The target comes from At5g54830, an Arabidopsis thaliana protein containing cytochrome b561, DM13 and DOMON domains: SSLIGHESEFKMLQHQLRGVFTVVDDCSFRVSRFDMLSGSEVHWWGAMSSDFDNMTNDGFVISDQKLNQTFKNSSFIVRLLGNVTWDKLGVVSVWDLPTASDFGHVLLS

The starting binder is an antibody Fv: VH: QVQLQQSGPRLVRPSQTLSLTCAISGDSVSSNSAAWSWIRQSPSRGLEWLGRTYYRSKWYNDYAVSVKSRITVNPDTSRNQFTLQLNSVTPEDTALYYCARGRYYWGMDVWGQGTLVTVSS VL: QSALTQPASVSGSPGQSITISCTGTSSDVGGYNYVSWYQQHPDKAPKVLLYYVSNRPSGVSSRFSGSKSGNTASLTISGLQAEDQADYHCSSYTSSSTLVFGGGTKLTVL

A model of the two together, with the target as the first chain:
């Protein structure tokens, strides 16, 4: 994908979310210096745009890696689910599903 | 409307496994907007949340620290139900057990009728 | 030894307002808005009154209201009625991805 090597910082919105997002290959990204206070049911979330209705109604889980703990200055690789590809994503969010809340996101275009 | 119907034995002997079932009507155990919890109530400890199971692309569990080593909560999609298994019970596990649906925000908006379980020899 | 502290009992007269407190820590009530309140009459399952601190489900009277400040959440019942005599429980999400309850408060309507 042409997105490989893309790097940006998460836009911080809630729960002290901070970090650097890097596309590593066709099926994974890295997060670095990742901070987050835990939420209720938090997922790696994808959508075509950061518009709230799009994220809420047409967004989807992009990785099965759990985000139900507090993170401080953490670095790790996140693997995309097998049916998820970079061309389906305009945004990657750390999303709390029960409250429809965007803790923070990166734009991929 | 959503209803939760509990079943299971009322008497369990110490060291055995407590097993309860919660049948769901009006919703799906695999709903991506719900989580399915077990909660118990006793005079000495009040309400205690024990654990939950829920589906978001795959199945997840969360368990209370106090019972984490002994508890399993499992979904059964074919029967549209979920179960509680609590191993190695003692009289301290005697309580009124409820199943409940959690919607968004960890609020338990639908509760089963309750099952009083006595752990005694 | 509940994780959240509630008064054991409160009382009020019909028509008055009463407030029940629920105190936790920065790791639960203070850190998140996932606070709920439940009413429980004798021999009945709990019934949710409020979630997300202050939201009322459909069918719950506007006499029930909620708020939070710091580590303490509050349930206020206005226009107290005899039917409000019950046990009241608070709950909160925790940073360990668990739920904890308060010890419960018995409300007596005099």
């Amino acid at each position: 994908s042409s997105l490989i090597g893309h790097e940006s910082e998460f836009k911080m919105l809630q729960h002290q979310l901070r970090g650097v997002f890097t596309v590593v290959d066709d099926c994974s990204f890295r997060v670095s210096r990742f901070d987050m206070l835990s939420g209720s049911e938090v997922h790696w979330w994808g959508a075509m745009s950061s518009d709230f209705d799009n994220m809420t109604n047409d967004g989807f889980v992009i990785s099965d890696q759990k985000l139900n703990q507090t993170f401080k200055n953490s670095s790790f690789i996140v693997r995309l689910l097998g049916n998820v590809t970079w061309d389906k994503l305009g945004v990657v969010s750390v999303w709390d599903l029960p409250t429809a809340s965007d803790f923070g996101h990166v734009l991929l275009s | 409307q959503v209803q939760l119907q509990q079943s299971g034995p009322r008497l369990v002997r110490p060291s055995q496994t407590l097993s309860l079932t919660c049948a769901i009507s009006g919703d799906s155990v695999s709903s991506n907007s719900a989580a399915w919890s077990w909660i118990r109530q006793s005079p000495s400890r009040g309400l205690e949340w024990l654990g939950r199971t829920y589906y978001r692309s795959k199945w997840y569990n969360d368990y209370a620290v106090s019972v984490k080593s002994r508890i399993t909560v499992n979904p059964d999609t074919s029967r549209n139900q979920f179960t509680l298994q609590l191993n190695s019970v003692t009289p301290e596990d005697t309580a009124l057990y409820y199943c409940a649906r959690g919607r968004y925000y960890w609020g338990m908006d639908v509760w089963g009728q309750g099952t009083l379980v006595t752990v005694s020899s | 030894q509940s994780a959240l502290t509630q008064p054991a009992s409160v009382s009020g007269s019909p028509g008055q307002s009463i407030t029940i407190s629920c105190t936790g820590t920065s790791s639960d009530v203070g850190g998140y808005n996932y606070v709920s309140w439940y009413q429980q009459h004798p021999d009945k399952a709990p019934k949710v009154l409020l979630y997300y601190v202050s939201n009322r489900p459909s069918g719950v009277s506007s006499r029930f209201s909620g708020s939070k400040s710091g580590n303490t959440a509050s349930l206020t019942i206005s226009g107290l009625q005899a039917e409000d005599q019950a046990d009241y429980h608070c709950s909160s999400y925790t940073s360990s991805s668990t739920l904890v309850f308060g010890g419960g408060t018995k409300l007596t309507v005099l």

The site on the target combines helical residues (Phe52, Thr56, Asn57 and Leu97 to Thr99), strand residues including Ala100 and Ser101, and the loops Leu13 to Gln16 and Leu37 to Glu41. Target residues have no prefix, while H: and L: mark the antibody's heavy and light chains, each numbered sequentially.

Every structure and binding outcome here is computed, not measured. Each trial mutates the template, meaning the best design so far.

Trial 1 makes H:Met108Phe and H:Val110Tyr in CDR-H3 and L:Tyr52Phe in CDR-L2. The starting antibody has no reliable placement on the target, so the old residues have no contacts to report. If I had to sum up the predicted effect in a word, it'd be neutral. The variant is just as poorly placed.

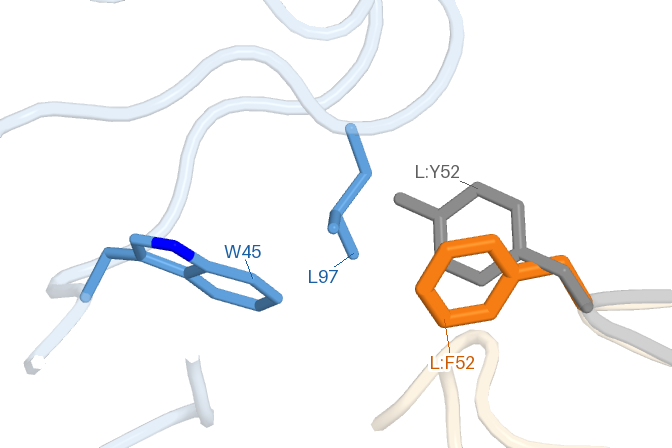
L:Tyr52Phe with the old binder laid onto the new pose, showing the old side chain in gray, the new in orange, and target Trp45 and Leu97 in blue. Throughout, dashed lines are the polar contacts of just the one model drawn; the text follows the consensus of the predictions, so the two can differ.

Trial 2 stays within CDR-H3. Change: H:Gly102Ser, H:Met108Phe and H:Val110Tyr. Predicted effect on the binder's hold: neither tighter nor looser. Replacing glycine can stiffen a loop, but no convincing complex emerges.

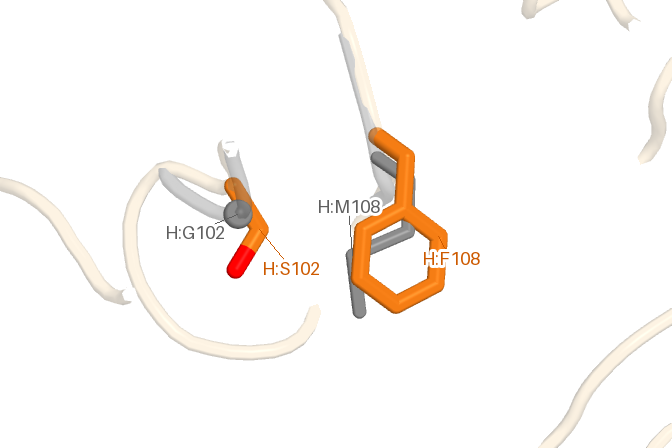
H:Gly102Ser and H:Met108Phe, old binder overlaid on the new pose, with no target residue near enough to draw.

Trial 3 combines H:Arg56Asn and H:Tyr60Arg in CDR-H2, H:Tyr104Phe in CDR-H3 and L:Tyr34Thr in CDR-L1. Bearing these mutations, the antibody is predicted to bind as poorly as before, still without a settled position.

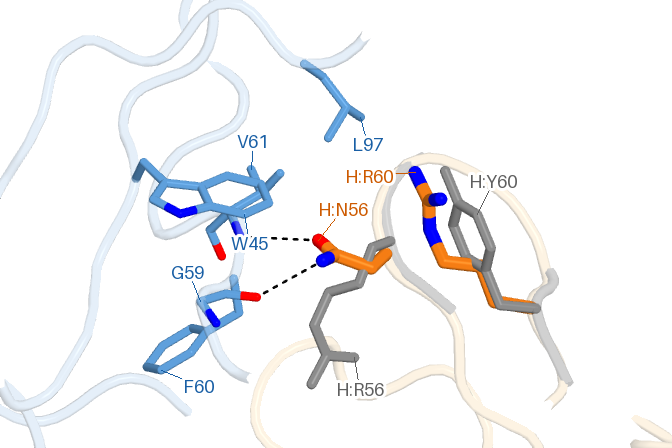
H:Arg56Asn and H:Tyr60Arg, old binder overlaid on the new pose, with target Trp45, Gly59, Phe60, Val61 and Leu97.

Trial 4 joins H:Tyr105Leu to H:Met108Phe and H:Val110Tyr, all in CDR-H3. In a word, the prediction is neutral. Docking remains uncertain, and the starting antibody stays the template.

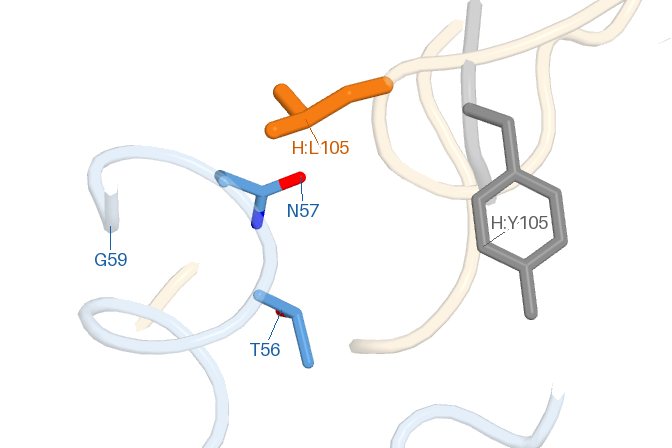
H:Tyr105Leu, old binder overlaid on the new pose, with target Thr56, Asn57 and Gly59.

Trial 5 makes H:Arg52Tyr in CDR-H2, H:Gly107Ala, H:Met108Phe and H:Val110Tyr in CDR-H3, and L:Gly31Ser in CDR-L1. Predicted effect on the hold: far tighter. All five mutations enter the template.

The antibody now has a defined position. H:Tyr52 rests against Pro98, L:Ser31 grazes Gln16 and Leu37, and the three new CDR-H3 residues make no lasting target contact. Aromatic rings stack well on proline, so the tyrosine is a plausible contributor, though H:Ala107 might also shape the loop. No mutation is isolated, but H:Met108Phe and H:Val110Tyr were not enough in earlier combinations.

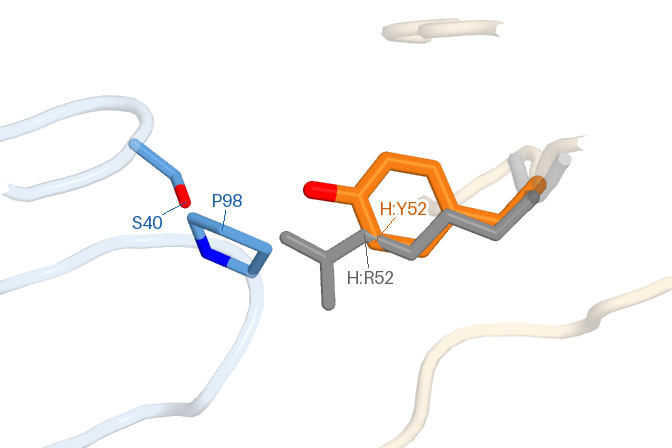
H:Arg52Tyr, old binder overlaid on the new pose, with target Ser40 and Pro98.

Trial 6 tries H:Ser31Arg in CDR-H1, H:Tyr104Arg, and L:Ser97Asn in CDR-L3. In the template, H:Ser31 has no regular target partner, H:Tyr104 lies against Phe52, and L:Ser97 hydrogen-bonds to the Gly39 backbone. With these mutations, the antibody is predicted to bind less strongly, and the template stands.

H:Arg104 touches Phe52 and Ala100, while L:Asn97 keeps the Gly39 bond and reaches Ser40. However, H:Asn32 loses its hydrogen bond to Asn57, so a disturbance elsewhere may outweigh the local gains.

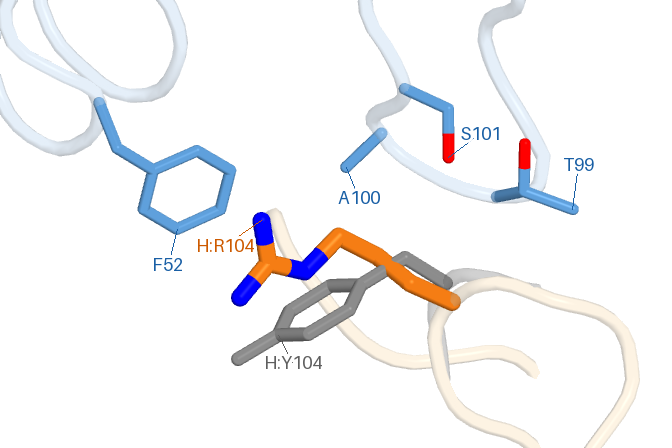
H:Tyr104Arg with target Phe52, Thr99, Ala100 and Ser101.

Trial 7 pairs H:Ala35Met in CDR-H1 with H:Tyr54Leu in CDR-H2. The alanine just brushes Pro98, and the tyrosine covers Leu97 and Pro98. If I had to sum up the prediction, it'd be far worse. The antibody loses its defined position, and both mutations are dropped. Methionine may crowd the proline, or leucine may be a poor substitute for a broad, flat ring.

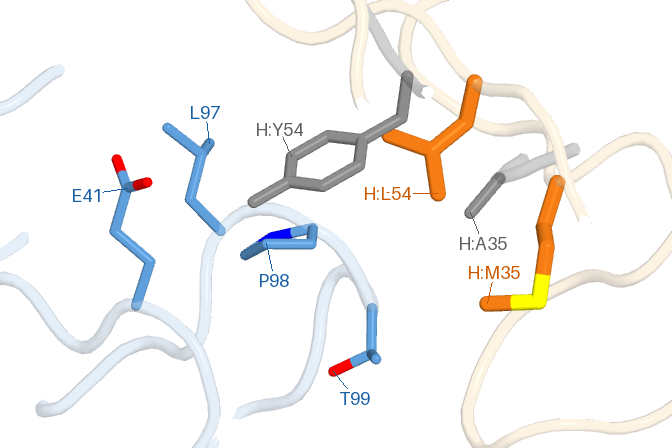
H:Tyr54Leu and H:Ala35Met with target Glu41, Leu97, Pro98 and Thr99.

Trial 8 makes H:Ser37Asn in CDR-H1 and H:Tyr104Arg. The serine has no persistent target contact, while the tyrosine meets Phe52. Predicted effect on the hold: tighter. Both mutations carry forward.

H:Arg104 keeps the Phe52 contact, as suits a flat, charged group that can lie against an aromatic ring, and H:Trp106 gains contact with Ser40. Because the same arginine appeared in the weaker trial 6 design, its companions evidently matter. H:Asn37 does not engage the target, but may help position the loops.

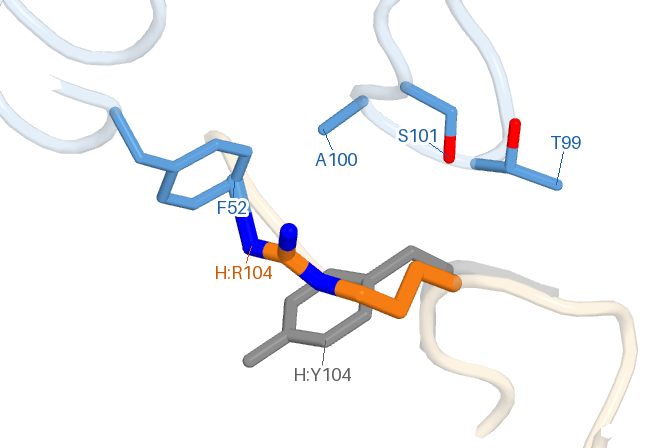
H:Tyr104Arg beside target Phe52 and Thr99 to Ser101.

Trial 9 combines the reversion H:Asn37Ser, away from direct contact, with H:Arg104His at Phe52 and L:Ser97Asn at the Gly39 hydrogen bond. So mutated, the antibody is expected to bind far less strongly, and the template is kept. No dependable complex remains to explain why. Histidine is shorter than arginine and mostly uncharged, but L:Ser97Asn, shared with trial 6, is also a suspect, as is the reversion.

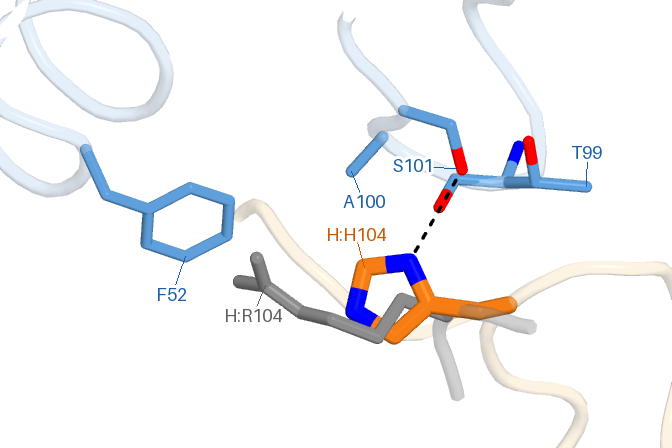
H:Arg104His with target Phe52, Thr99, Ala100 and Ser101.

Trial 10 makes H:Tyr52Val, H:Tyr105Ser, L:Ser31Thr and L:Tyr34Gly. H:Tyr52 sits on Pro98, H:Tyr105 meets Gln14, and L:Ser31 skims Gln16 and Leu37. L:Tyr34 hydrogen-bonds to Gln14 and His15 and leans on the latter. Summed up briefly, the prediction is far worse. The docking becomes unreliable, and nothing is kept. Removing three tyrosines probably strips too much contact surface, though their separate costs are unknown.

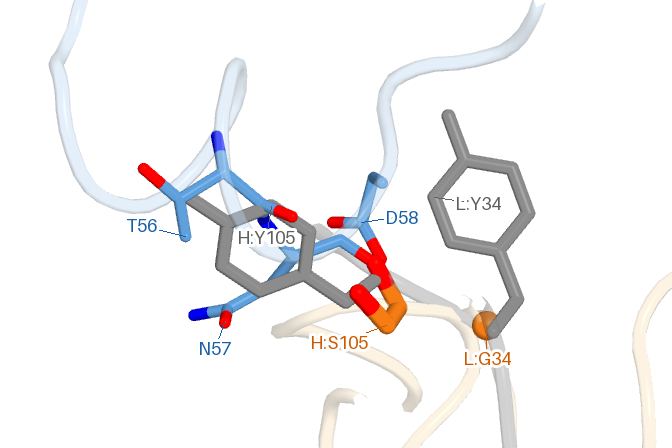
H:Tyr105Ser and L:Tyr34Gly, old binder overlaid on the new pose, with target Thr56, Asn57 and Asp58.

Trial 11 tries H:Ala35Val beside Pro98, H:Arg104Leu at Phe52, and L:Ser95Thr and L:Ser97Gln in CDR-L3. The L:Ser95 backbone hydrogen-bonds to Ser38, and L:Ser97 bonds to Gly39. Predicted effect on the hold: looser. The template stays.

The antibody shifts. H:Leu104 and L:Thr95 disengage, and L:Gln97 only grazes Ser40. H:Tyr52, H:Tyr54 and H:Tyr60 lose their packing against Pro98, Leu97 and Glu41, respectively. In exchange, H:Val35 presses on Pro98, H:Asn32 bonds to Thr56, and H:Tyr54 bonds to Glu41. These gains apparently cannot repay the lost aromatic packing and CDR-L3 hydrogen bonds.

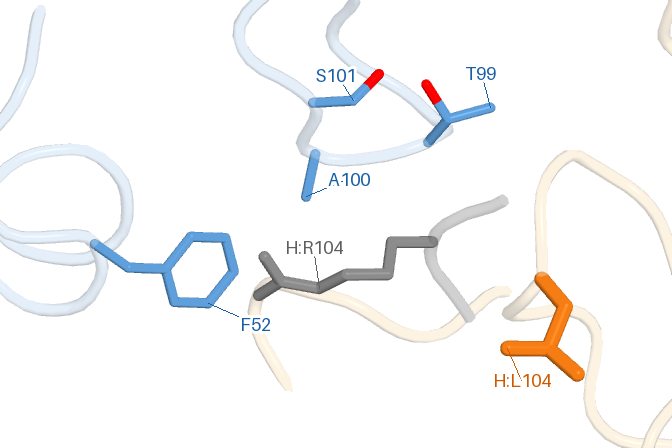
H:Arg104Leu with target Phe52, Thr99, Ala100 and Ser101.

Trial 12 redistributes charge with H:Ser31Arg, H:Arg103Thr in CDR-H3, L:Asn33Lys in CDR-L1 and L:Arg56Gln in CDR-L2. Of the old residues, only H:Arg103 reaches the target, brushing Thr99. Bearing these mutations, the antibody is predicted to bind slightly more strongly, and it becomes the template.

H:Thr103 also brushes Thr99, and the other three remain unengaged. Next door, H:Arg104 gains a hydrogen bond to the Ala100 backbone and another from its own backbone to Ser101. A small adjustment of CDR-H3 may explain the gain, though no single mutation can claim it.

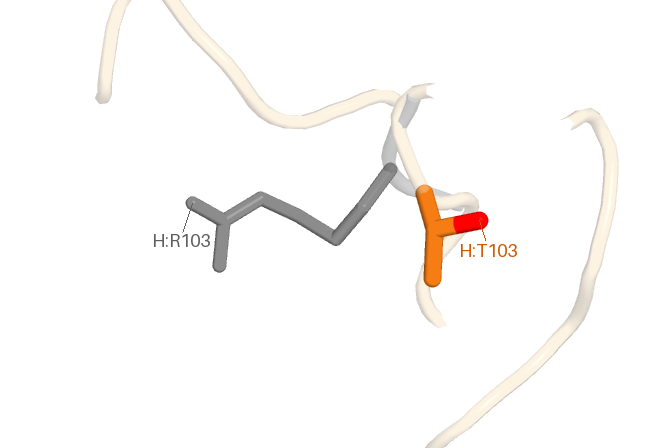
H:Arg103Thr, with no target residue near enough to draw.

Trial 13 makes H:Ala35Val, H:Tyr105His and L:Lys33Asn. The alanine lightly touches Pro98, and neither of the others has a stable target contact in this template. In a word, the prediction is neutral, so the template stays.

H:Val35 and H:Arg56 now lie against Pro98, and H:Arg104 trades its backbone bond for new bonds to Thr99 and Ser101. Meanwhile H:Tyr52 leaves Pro98 and L:Tyr32 leaves Leu37, so gains and losses seem to cancel. H:Tyr52 lets go in both designs carrying H:Val35, suggesting that they compete for the proline.

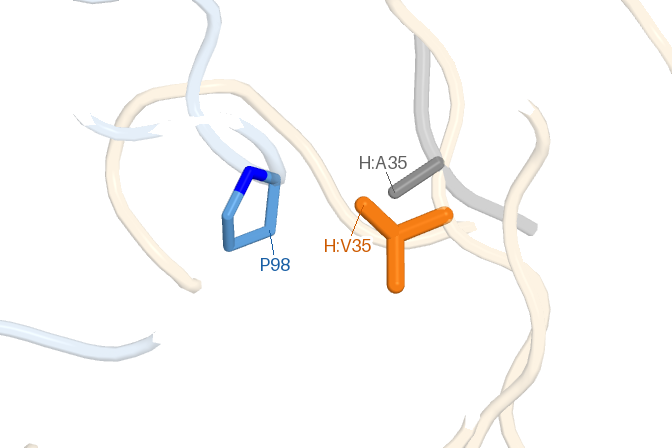
H:Ala35Val with target Pro98.

Trial 14 pairs H:Ala35Tyr, at the edge of Pro98, with L:Tyr34Met, where the tyrosine bonds to Gln14 and His15. Predicted effect on the hold: far looser. No credible placement survives, and neither mutation is kept. Methionine cannot reproduce the hydroxyl's hydrogen bonds, and tyrosine may be too bulky at H:35. Either could be responsible.

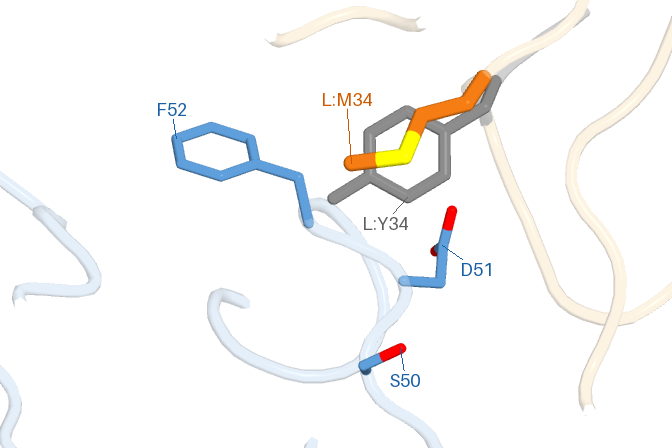
L:Tyr34Met, old binder overlaid on the new pose, with target Ser50, Asp51 and Phe52.

The best design overall comes from trial 12 and also carries the mutations of trials 5 and 8. It is predicted to bind far better than the start, with moderate confidence in the modelled interface.

Its sequence is: VH: QVQLQQSGPRLVRPSQTLSLTCAISGDSVSRNSAAWNWIRQSPSRGLEWLGYTYYRSKWYNDYAVSVKSRITVNPDTSRNQFTLQLNSVTPEDTALYYCARGTRYWAFDYWGQGTLVTVSS VL: QSALTQPASVSGSPGQSITISCTGTSSDVGSYKYVSWYQQHPDKAPKVLLYYVSNQPSGVSSRFSGSKSGNTASLTISGLQAEDQADYHCSSYTSSSTLVFGGGTKLTVL

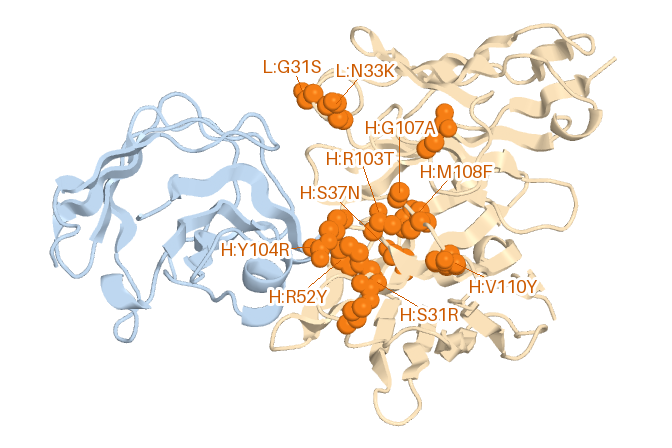
The final complex, with the target pale blue, the binder pale orange, and side chains that differ from the start as orange spheres.

The predictions favor an aromatic cradle around target Leu97 and Pro98, built from H:Tyr52, H:Tyr54, H:Tyr60 and H:Trp106, with H:Arg56 hydrogen-bonding to the backbone there. At H:104 they favor arginine, at least alongside H:Asn37, since it can lie against Phe52 while bonding to Thr56 and the Ala100 backbone. On the target's loops they favor hydroxyl-bearing rings: L:Tyr34 at Gln14 and His15, L:Tyr32 at His15, Leu37 and Ser38, and L:Tyr93 at Gly39 and Ser40.

What to avoid is less certain, because every mutation came with others. The predictions argue against replacing the interface tyrosines with nonaromatic residues, putting methionine or tyrosine at H:35, using histidine or leucine at H:104, and enlarging the serines at L:95 and L:97.